# A nanobody against uracil phosphoribosyltransferase

The target is uracil phosphoribosyltransferase from Bacillota.

Target sequence: MNYKHPNLFVMIPYEERNRVSGYFDLSVVGEEYAKLLGDLTDELSTYAVSKNDVGENAVIIPILRAGMSMSNRLTKRLPKADVARISMRRNLHTLKPFVAWDEFEQIKEPESKRVFITDPALATAGSILKTLEHMKKYGFKDENVVIMAMFGCQSGIERIFKEHPEVKLFLVHMADGIREDGYLLPYNGDTGDRLYGVRENEYVI

Starting nanobody, numbered sequentially: QVQLQESGGGLVQPGGSLRLSCAASGTTISSNALGWYRQAPGKERELVASIFRSGLIDYAESVEGRFTISRDNVKNTLYLQMNSLKPEDTAMYYCRDLDSQSWGQGTQVTVSS

This is the structural model for those sequences.
């Protein structure tokens, strides 16, 4: 993909897309998928931390449930970081995300914290945008926010930068687009289902 | 244990060139993410260039087009070729294994007439 932004960092460009082909092979599940996801997340974590090292002053915010798959790997690079989870649900009528609960109250001095948000798929960006909006109520600052995703599409990324131009976004790879139902193209399944063997339908991208 | 030793620093005139080397032991650099950092007096250490297992290479905006990171897997050595040097490039330069987070000892680069 040729889309560029000064705060967008893409680990594997389009020309090297064969290096993520296993992610789009839906027969890769369970332990094999977990290793693939883990290896990519480890390199992404190293990349993001190398450009945003803050020592002990970091908070990791996984958007549940899928974001935990990434945050577990990131904690190895940020062993002193607090983890403050956020859980999203979807309104059955409007189909818009809302915050079911979060752990942000426990974070002291949020305005000075370097924040790493993890969410494997950035499609419509609805959950990420709601998370950013919610974080502002606690005093977190956009200029301190790093978003880490495995894949994202241009339209979702543009939504984020339009409303939150100061955040940084680190991706493994740019997706080709987004389906009508909110899944990225090419289709890569549900991260939770591929990791854990259960269908997860409470999480709308 | 990962050990990193930088060399190649020195005094150079503006517009000149230097090549820094970082010899590694206790790890194989072809399988690791590696970076060059620098620290000017009174400033925080900053990432200058990095090279990743994936082949990703990243540069700080201030050095892009002038500096080139590379590695020699046979010699197990990381390099930083620095061209068109400016006084603001004056700093202690460190190599770092980004996976283990190990640092080298540093090598001084001074750009002055």
């Amino acid at each position: 993909m040729n889309y560029k932004h000064p705060n967008l960092f893409v680990m594997i460009p389009y020309e090297e897309r064969n290096r993520v082909s296993g992610y789009f092979d839906l027969s890769v599940v369970g332990e094999e998928y977990a290793k693939l996801l883990g290896d990519l997340t480890d390199e992404l974590s190293t990349y993001a931390v190398s450009k945003n090292d803050v020592g002990e002053n970091a908070v990791i915010i996984p958007i549940l449930r899928a974001g935990m798959s990434m945050s577990n790997r990131l904690t190895k690079r940020l062993p002193k970081a607090d983890v403050a989870r956020i859980s999203m649900r979807r309104n059955l009528h409007t189909l818009k995300p809302f915050v079911a609960w979060d752990e942000f109250e426990q974070i002291k001095e949020p305005e000075s914290k370097r924040v790493f948000i993890t969410d494997p798929a950035l499609a419509t960006a609805g959950s990420i945008l709601k998370t950013l909006e919610h974080m502002k109520k606690y005093g977190f600052k956009d200029e301190n926010v790093v978003i880490m995703a495995m894949f994202g599409c241009q339209s979702g990324i543009e939504r984020i930068f339009k409303e939150h131009p100061e955040v940084k976004l680190f991706l493994v790879h740019m997706a080709d687009g987004i389906r009508e139902d909110g899944y990225l193209l090419p289709y890569n399944g549900d991260t939770g289902d591929r990791l854990y063997g259960v269908r997860e339908n409470e999480y709308v991208i | 244990q990962v050990q990193l030793q930088e060399s190649g620093g020195g005094l150079v005139q503006p517009g000149g060139s230097l090549r820094l080397s970082c010899a590694a032991s206790g790890t194989t650099i072809s399988s690791n993410a590696l970076g060059w950092y620098r620290q000017a007096p009174g400033k925080e250490r900053e990432l200058v260039a990095s090279i990743f297992r994936s082949g990703l290479i990243d540069y700080a905006e201030s050095v892009e087009g002038r500096f080139t990171i590379s590695r020699d897997n046979v010699k197990n050595t990381l390099y930083l070729q620095m061209n068109s040097l400016k006084p603001e490039d004056t700093a202690m330069y460190y190599c770092r294994d980004l996976d283990s987070q190990s640092w080298g000892q540093g090598t001084q680069v001074t750009v002055s007439s």

All structures and binding outcomes here are computed predictions, not measurements.

## CDR2 and the target's Met11 and Glu43

The first mutant combines p.Arg53Val and p.Ser54Ile in the binder's CDR2 loop. Arg53 only grazes the target's Asp39 and Glu43, while Ser54 hydrogen-bonds to target Glu43 and, through its backbone, to target Arg19. One would expect this mutant to bind more tightly than the starting design, and it becomes the parent. Both new residues pack against Glu43 and form backbone hydrogen bonds to it. Ile54 also keeps the Arg19 bond and reaches the target's Met11 and Ile12. Added nonpolar contact probably helps, though neither edit can be credited alone.

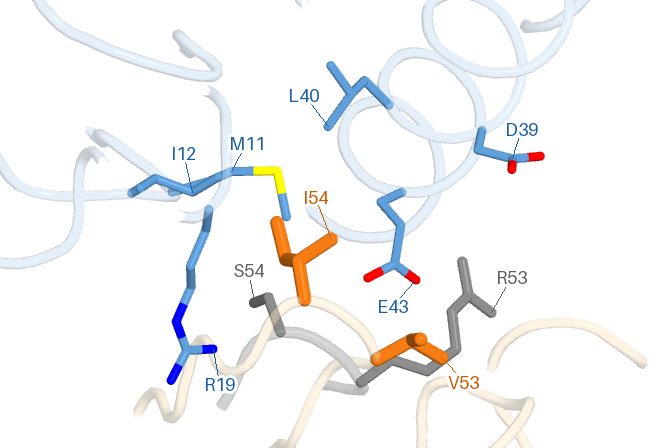
The edits p.Arg53Val and p.Ser54Ile near target Met11, Ile12, Arg19 and Glu43, with old side chains gray, new ones orange and target residues blue. In every panel, a dashed line is a polar contact in that particular model; the discussion ignores those that don't recur across predictions.

The edit p.Leu56Phe replaces a CDR2 leucine that lies against the target's Met11 and Tyr47. The predicted change in binding is an increase, and the edit is carried forward. Phe56 touches the same partners, so no new contact explains the gain. Its broad ring may simply fit the methionine and tyrosine more fully.

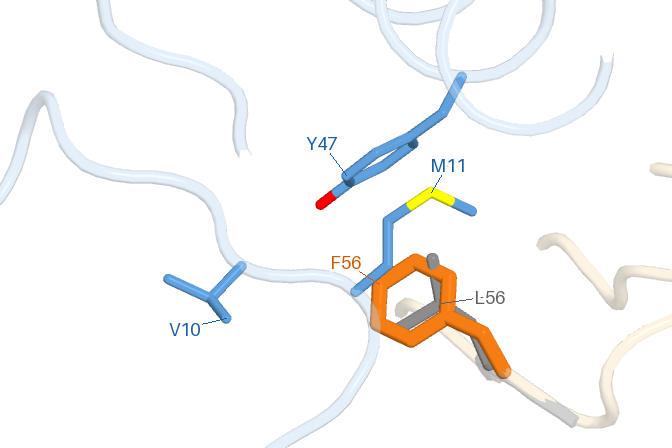
The edit p.Leu56Phe with target Val10, Met11 and Tyr47.

The next mutant pairs p.Phe52Tyr with p.Val53Tyr. In the parent, CDR2's Phe52 rests on the target's Met11, Glu43, Thr46 and Tyr47, and Val53 on Glu43. The computed verdict is greatly reduced binding, so the parent stands. Tyr52 gains a hydrogen bond to target Ser50, and Tyr53 one to the backbone of target Asp39. However, position 52 loses Met11, and the binder's Asp99 loses its bond to target Thr46. The new bonds apparently cannot repay the disturbed fit.

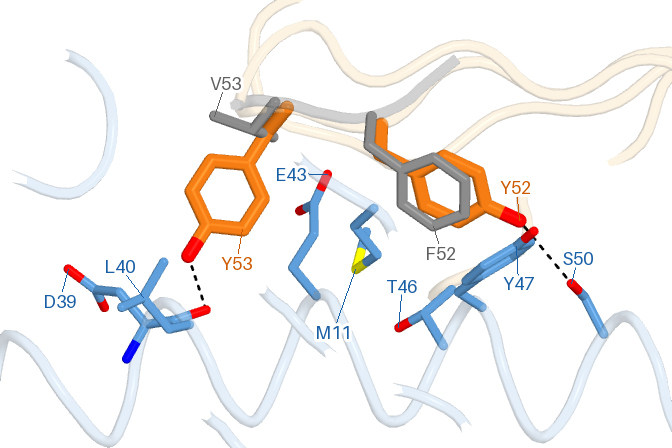
The edits p.Phe52Tyr and p.Val53Tyr with target Met11, Asp39, Glu43, Thr46, Tyr47 and Ser50.

## CDR2 along the target's Glu43–Lys51 helix

Another mutant carries p.Ile54Met and p.Asp58Tyr. Ile54 packs against the target's Ile12 and Glu43. Asp58, further along CDR2, rests on and hydrogen-bonds to target Tyr47 and forms a salt bridge with target Lys51. Together the edits are predicted to make the nanobody bind far worse, and they are dropped. The mutant has no reliable modelled placement. Tyrosine cannot supply the salt bridge, but the flexible methionine may share the blame.

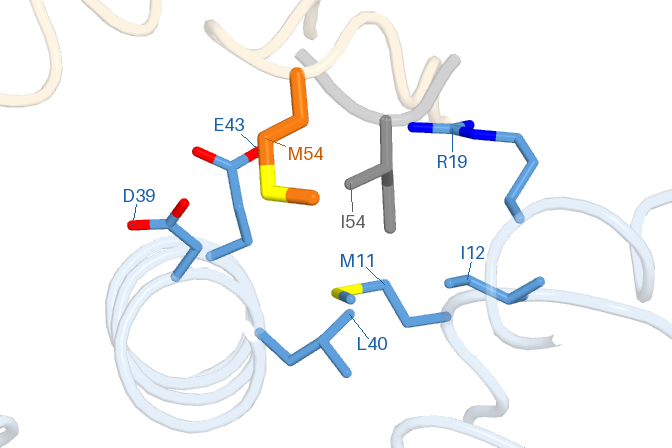
The edit p.Ile54Met with target Met11, Ile12, Arg19 and Glu43.

The edit p.Asp58Asn turns the carboxylate facing the target's Tyr47 and Lys51 into a neutral amide of similar size. One would expect weaker binding than the parent's, so Asp58 stays. Asn58 preserves the packing and hydrogen bond with Tyr47 but loses the salt bridge to Lys51. Because shape changes so little, this is good evidence that the negative charge itself contributes.

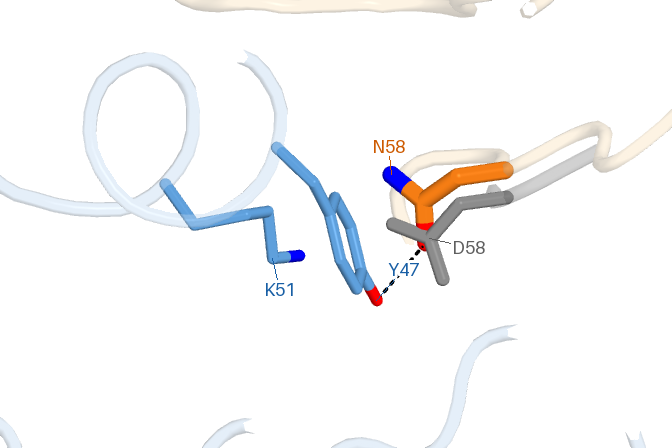
The edit p.Asp58Asn with target Tyr47 and Lys51.

The edits p.Phe52Arg and p.Asp99Ala come together. Phe52 spans the target's Met11 and helix face. Asp99, in CDR3, hydrogen-bonds to target Thr46 and pairs with target Arg77, but also lies near the like-charged Glu43. Predicted binding shows a large decrease, and neither edit is kept. No dependable pose emerges. Burying a charge where a phenyl ring sat is a plausible cause, although alanine also removes the polar side chain at 99.

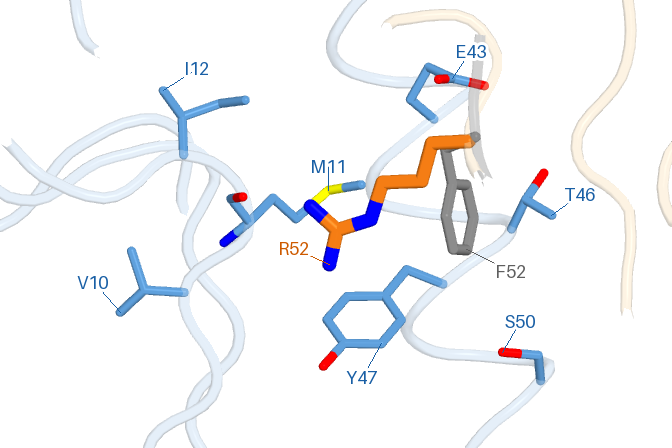
The edit p.Phe52Arg, laid onto the parent's pose, with target Met11, Glu43, Thr46 and Tyr47.

With p.Ile54His, a polar ring replaces the branched side chain touching the target's Ile12 and Glu43. The modelled verdict is much weaker binding, and the parent is retained. His54 still meets Glu43 but loses Ile12 and the backbone bonds to target Arg19 and Glu43. The binder's Phe52 and Val53 lose packing too, while its framework Tyr37 gains a bond to the backbone of target Ser50. A poor fit at 54 seems to unseat the surrounding loop.

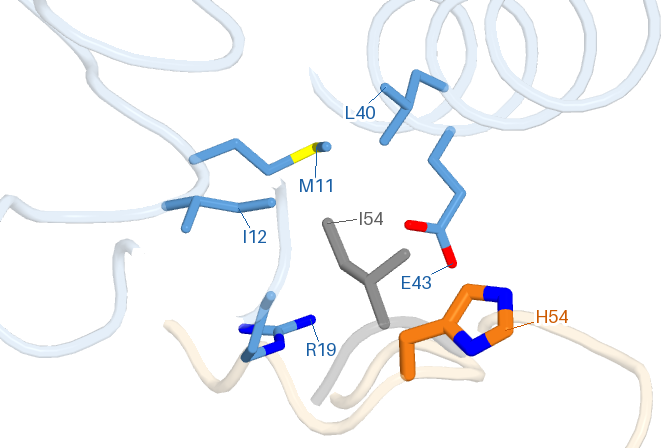
The edit p.Ile54His with target Met11, Ile12, Arg19 and Glu43.

Next, p.Phe56Ile accompanies p.Asp58Asn. Both original residues touch the target's Tyr47, with Phe56 also reaching Met11 and Asp58 reaching Lys51. The pair is predicted to make the nanobody bind far worse and is discarded. Its position on the target is uncertain. Since Asn58 alone costs less, Ile56 probably adds to the loss. Branching close to the backbone may keep it from covering the surface that leucine and phenylalanine reach.

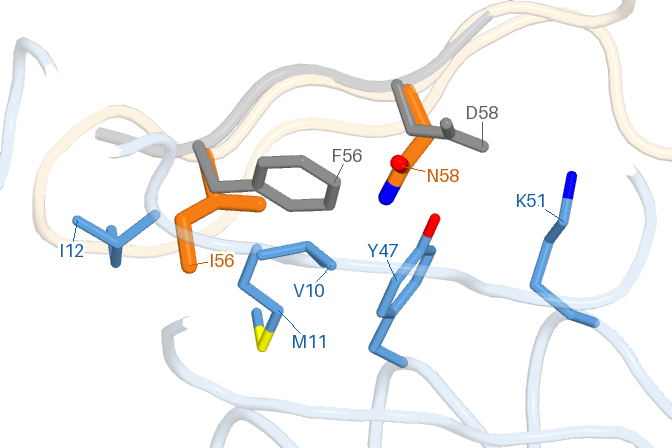
The edits p.Phe56Ile and p.Asp58Asn, laid onto the parent's pose, with target Met11, Tyr47 and Lys51.

## The CDR2 turn and its neighbours

One mutant joins p.Gly55Phe in CDR2 with p.Leu98Ile in CDR3. Gly55 hardly meets the target's Arg19, and Leu98 lies on target Thr46. One would expect much weaker binding than the parent's, and the edits are set aside. Phe55 contacts the target's Met11, Ile12, Arg19, Leu40 and Glu43, and Ile98 adds target Ser50. Yet the whole binder shifts, separating Phe52 from Met11 and Val53 from Glu43. The new ring probably wins its contacts by displacing established ones, though the effect of Ile98 is not isolated.

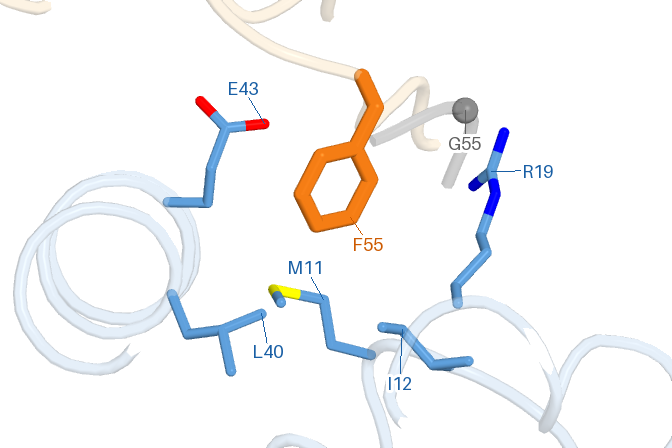
The edit p.Gly55Phe with target Met11, Ile12, Arg19, Leu40 and Glu43.

The edits p.Gly55Lys and p.Phe56Glu put charges in place of the glycine near target Arg19 and the ring on target Met11 and Tyr47. The computed change in binding is a steep decrease, leaving the parent in place. The model finds no convincing arrangement. Lysine may be repelled by Arg19 or strain a turn suited to glycine, and glutamate is a poor substitute on a largely nonpolar patch.

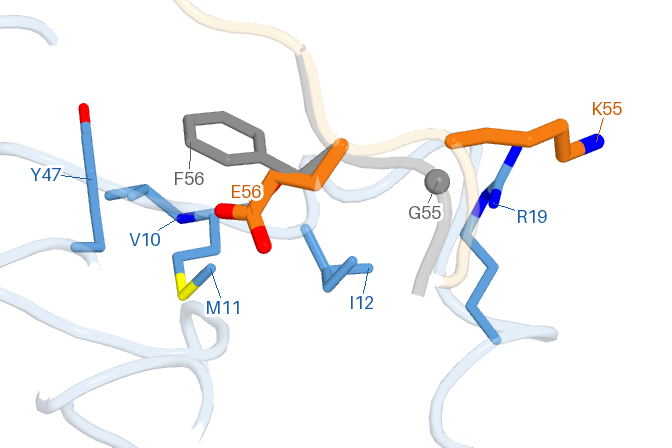
The edits p.Gly55Lys and p.Phe56Glu, laid onto the parent's pose, with target Met11, Arg19 and Tyr47.

## Positions facing Ile12 and Tyr47 of the target

The combination of p.Phe52Trp and p.Ile54Tyr enlarges both side chains that pack around the target's Met11, Ile12 and Glu43. The predicted verdict is sharply reduced binding, and neither is adopted. There is no trustworthy pose from which to read contacts. Crowding at either position is a reasonable guess.

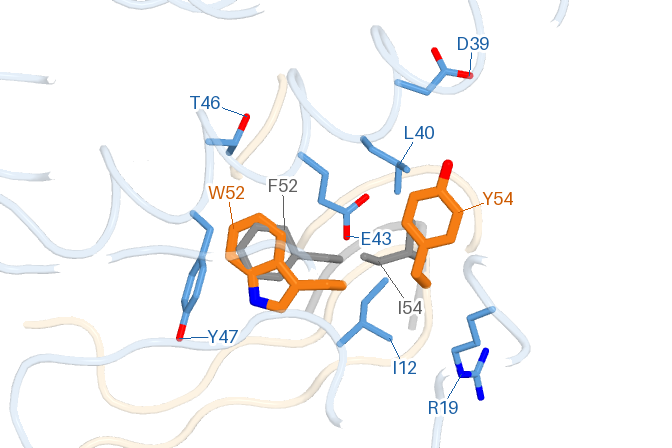
The edits p.Phe52Trp and p.Ile54Tyr with target Ile12, Arg19, Glu43, Thr46 and Tyr47.

The edit p.Phe52Leu puts a smaller hydrophobic side chain in place of the ring touching target Met11, Glu43, Thr46 and Tyr47. It is predicted to make the nanobody bind far worse, so Phe52 remains. Leu52 holds on to Met11 and Glu43 but no longer reaches Thr46 or Tyr47. Hydrophobicity alone appears insufficient here, and the length and flat face of the phenyl ring probably matter.

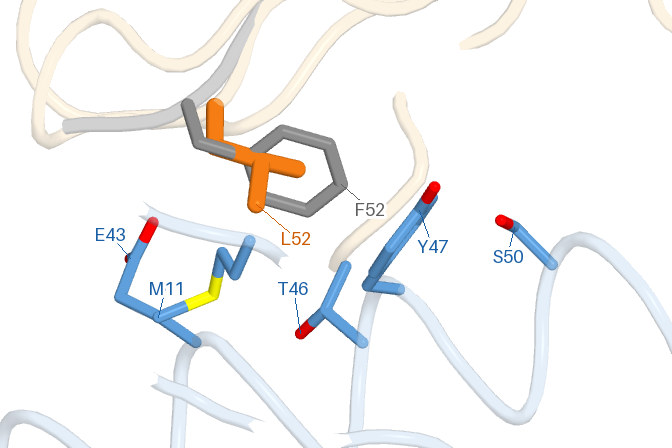
The edit p.Phe52Leu with target Met11, Glu43, Thr46 and Tyr47.

With p.Ile54Trp and p.Asp58Trp, indole rings replace the isoleucine on target Ile12 and Glu43 and the aspartate on target Tyr47 and Lys51. One would expect far weaker binding, and the parent is unchanged. The complex cannot be modelled with confidence. Excess bulk and the forfeited salt bridge could both contribute.

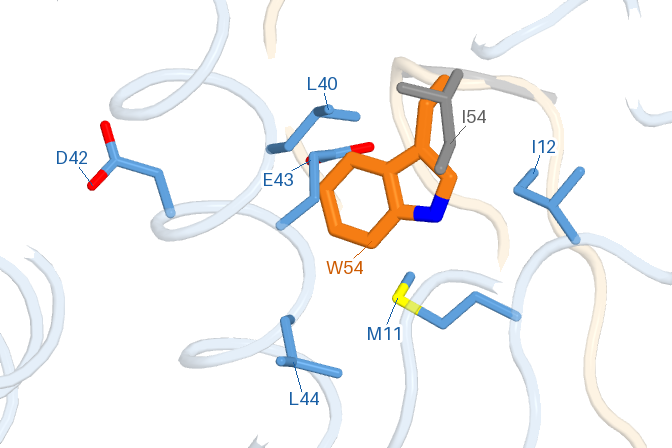
The edit p.Ile54Trp, laid onto the parent's pose, with target Met11, Ile12, Leu40 and Glu43.

## Contacts from the target's Thr46 to Arg77

The next mutant holds p.Phe52Asn and p.Gln101Asn. Phe52 covers the target's Thr46 and Tyr47 along with Met11 and Glu43, while CDR3's Gln101 hydrogen-bonds to the backbone of target Arg77. The predicted change is a large decrease in binding, and both edits are dropped. No clear binding mode results. Since even leucine falls short at 52, a small polar residue there is the likelier cause, though the shortening at 101 is not tested alone.

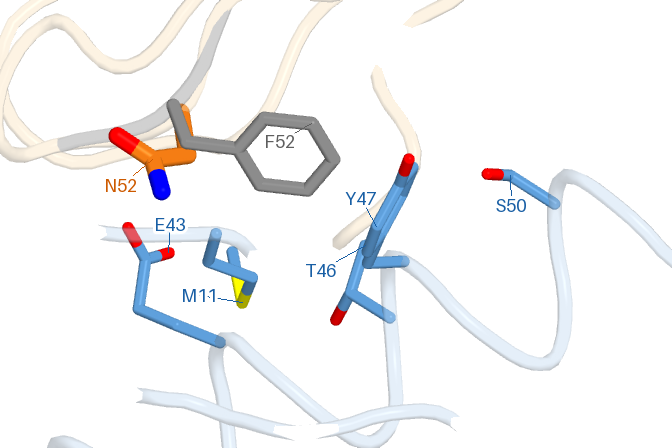
The edit p.Phe52Asn, laid onto the parent's pose, with target Met11, Glu43, Thr46 and Tyr47.

The edit p.Leu34Met is paired with p.Asp99Thr. Leu34, in CDR1, has no consistent contact with the target. Asp99 bonds to target Thr46 and forms a salt bridge with target Arg77, close to target Glu43. The computed verdict is improved binding, and this mutant becomes the parent. Thr99 gives up the Thr46 bond and the salt bridge, but the backbones of both Thr99 and Leu98 now hydrogen-bond to Arg77, and the like-charge approach to Glu43 is gone. That trade may explain the gain. Met34 also makes no steady contact, although an indirect effect cannot be excluded.

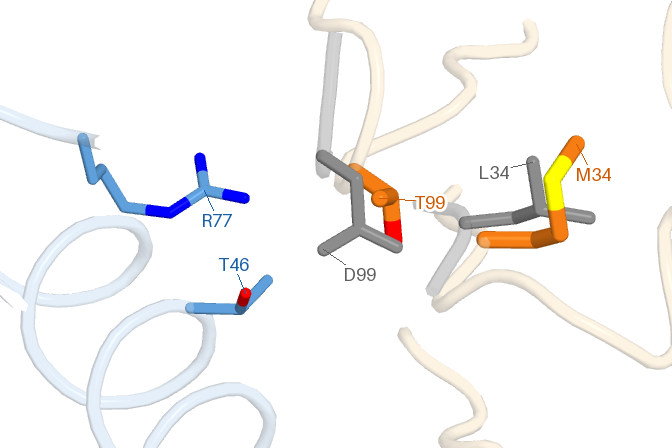
The edits p.Asp99Thr and p.Leu34Met with target Thr46 and Arg77.

## The site at the target's Lys51

The edit p.Asp58Arg reverses the charge of the residue that engages the target's Tyr47 and Lys51. It is predicted to make the nanobody bind far worse than the parent and is not kept. No reliable pose is found. A long, positive side chain probably repels Lys51, which fits the milder loss when the charge is merely neutralized.

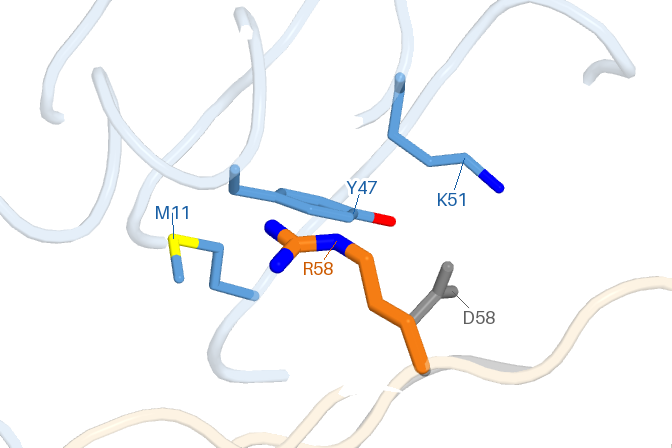
The edit p.Asp58Arg, laid onto the parent's pose, with target Met11, Tyr47 and Lys51.

## What the target asks of a binder

The best design carries p.Leu34Met, p.Arg53Val, p.Ser54Ile, p.Leu56Phe and p.Asp99Thr. Its interface is modelled with confidence, and its predicted binding is far better than that of the starting design.

Final nanobody: QVQLQESGGGLVQPGGSLRLSCAASGTTISSNAMGWYRQAPGKERELVASIFVIGFIDYAESVEGRFTISRDNVKNTLYLQMNSLKPEDTAMYYCRDLTSQSWGQGTQVTVSS

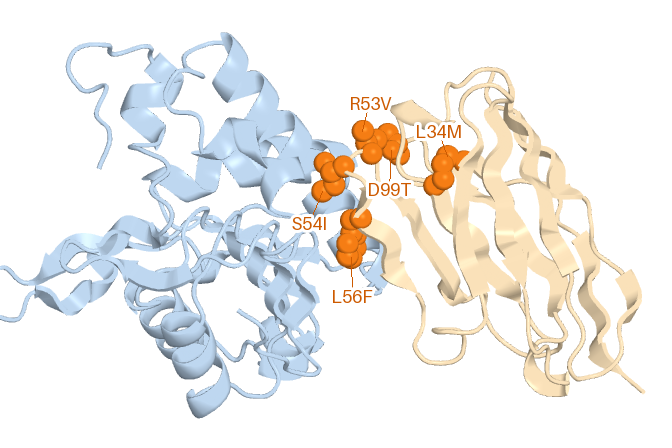
The whole final complex, with the target pale blue, the binder pale orange and side chains that differ from the start as orange spheres.

The predictions favor a closely fitted, mostly nonpolar CDR2. Binder position 52 prefers phenylalanine, spanning the target's Met11, Glu43, Thr46 and Tyr47. Valine at 53 and isoleucine at 54 work well together, packing against the target while their backbones hydrogen-bond to its Glu43 and, from 54, its Arg19. Glycine is best left at 55, and phenylalanine at 56 covers target Met11 and Tyr47.

Charge is favored selectively. Binder position 58 wants aspartate opposite target Lys51. At 99, near target Glu43, the best design uses neutral threonine and engages target Arg77 through the CDR3 backbone. Framework Leu47 adds packing against target Ser50.

The predictions argue against shrinking the ring at 52, placing a ring at 54, and neutralizing or reversing the charge at 58. Paired edits also caution against other aromatics at 52, side chains at 55, and charges at 52 or 56. New contacts appear to be worth little when they pull Phe52 away from the target's Met11.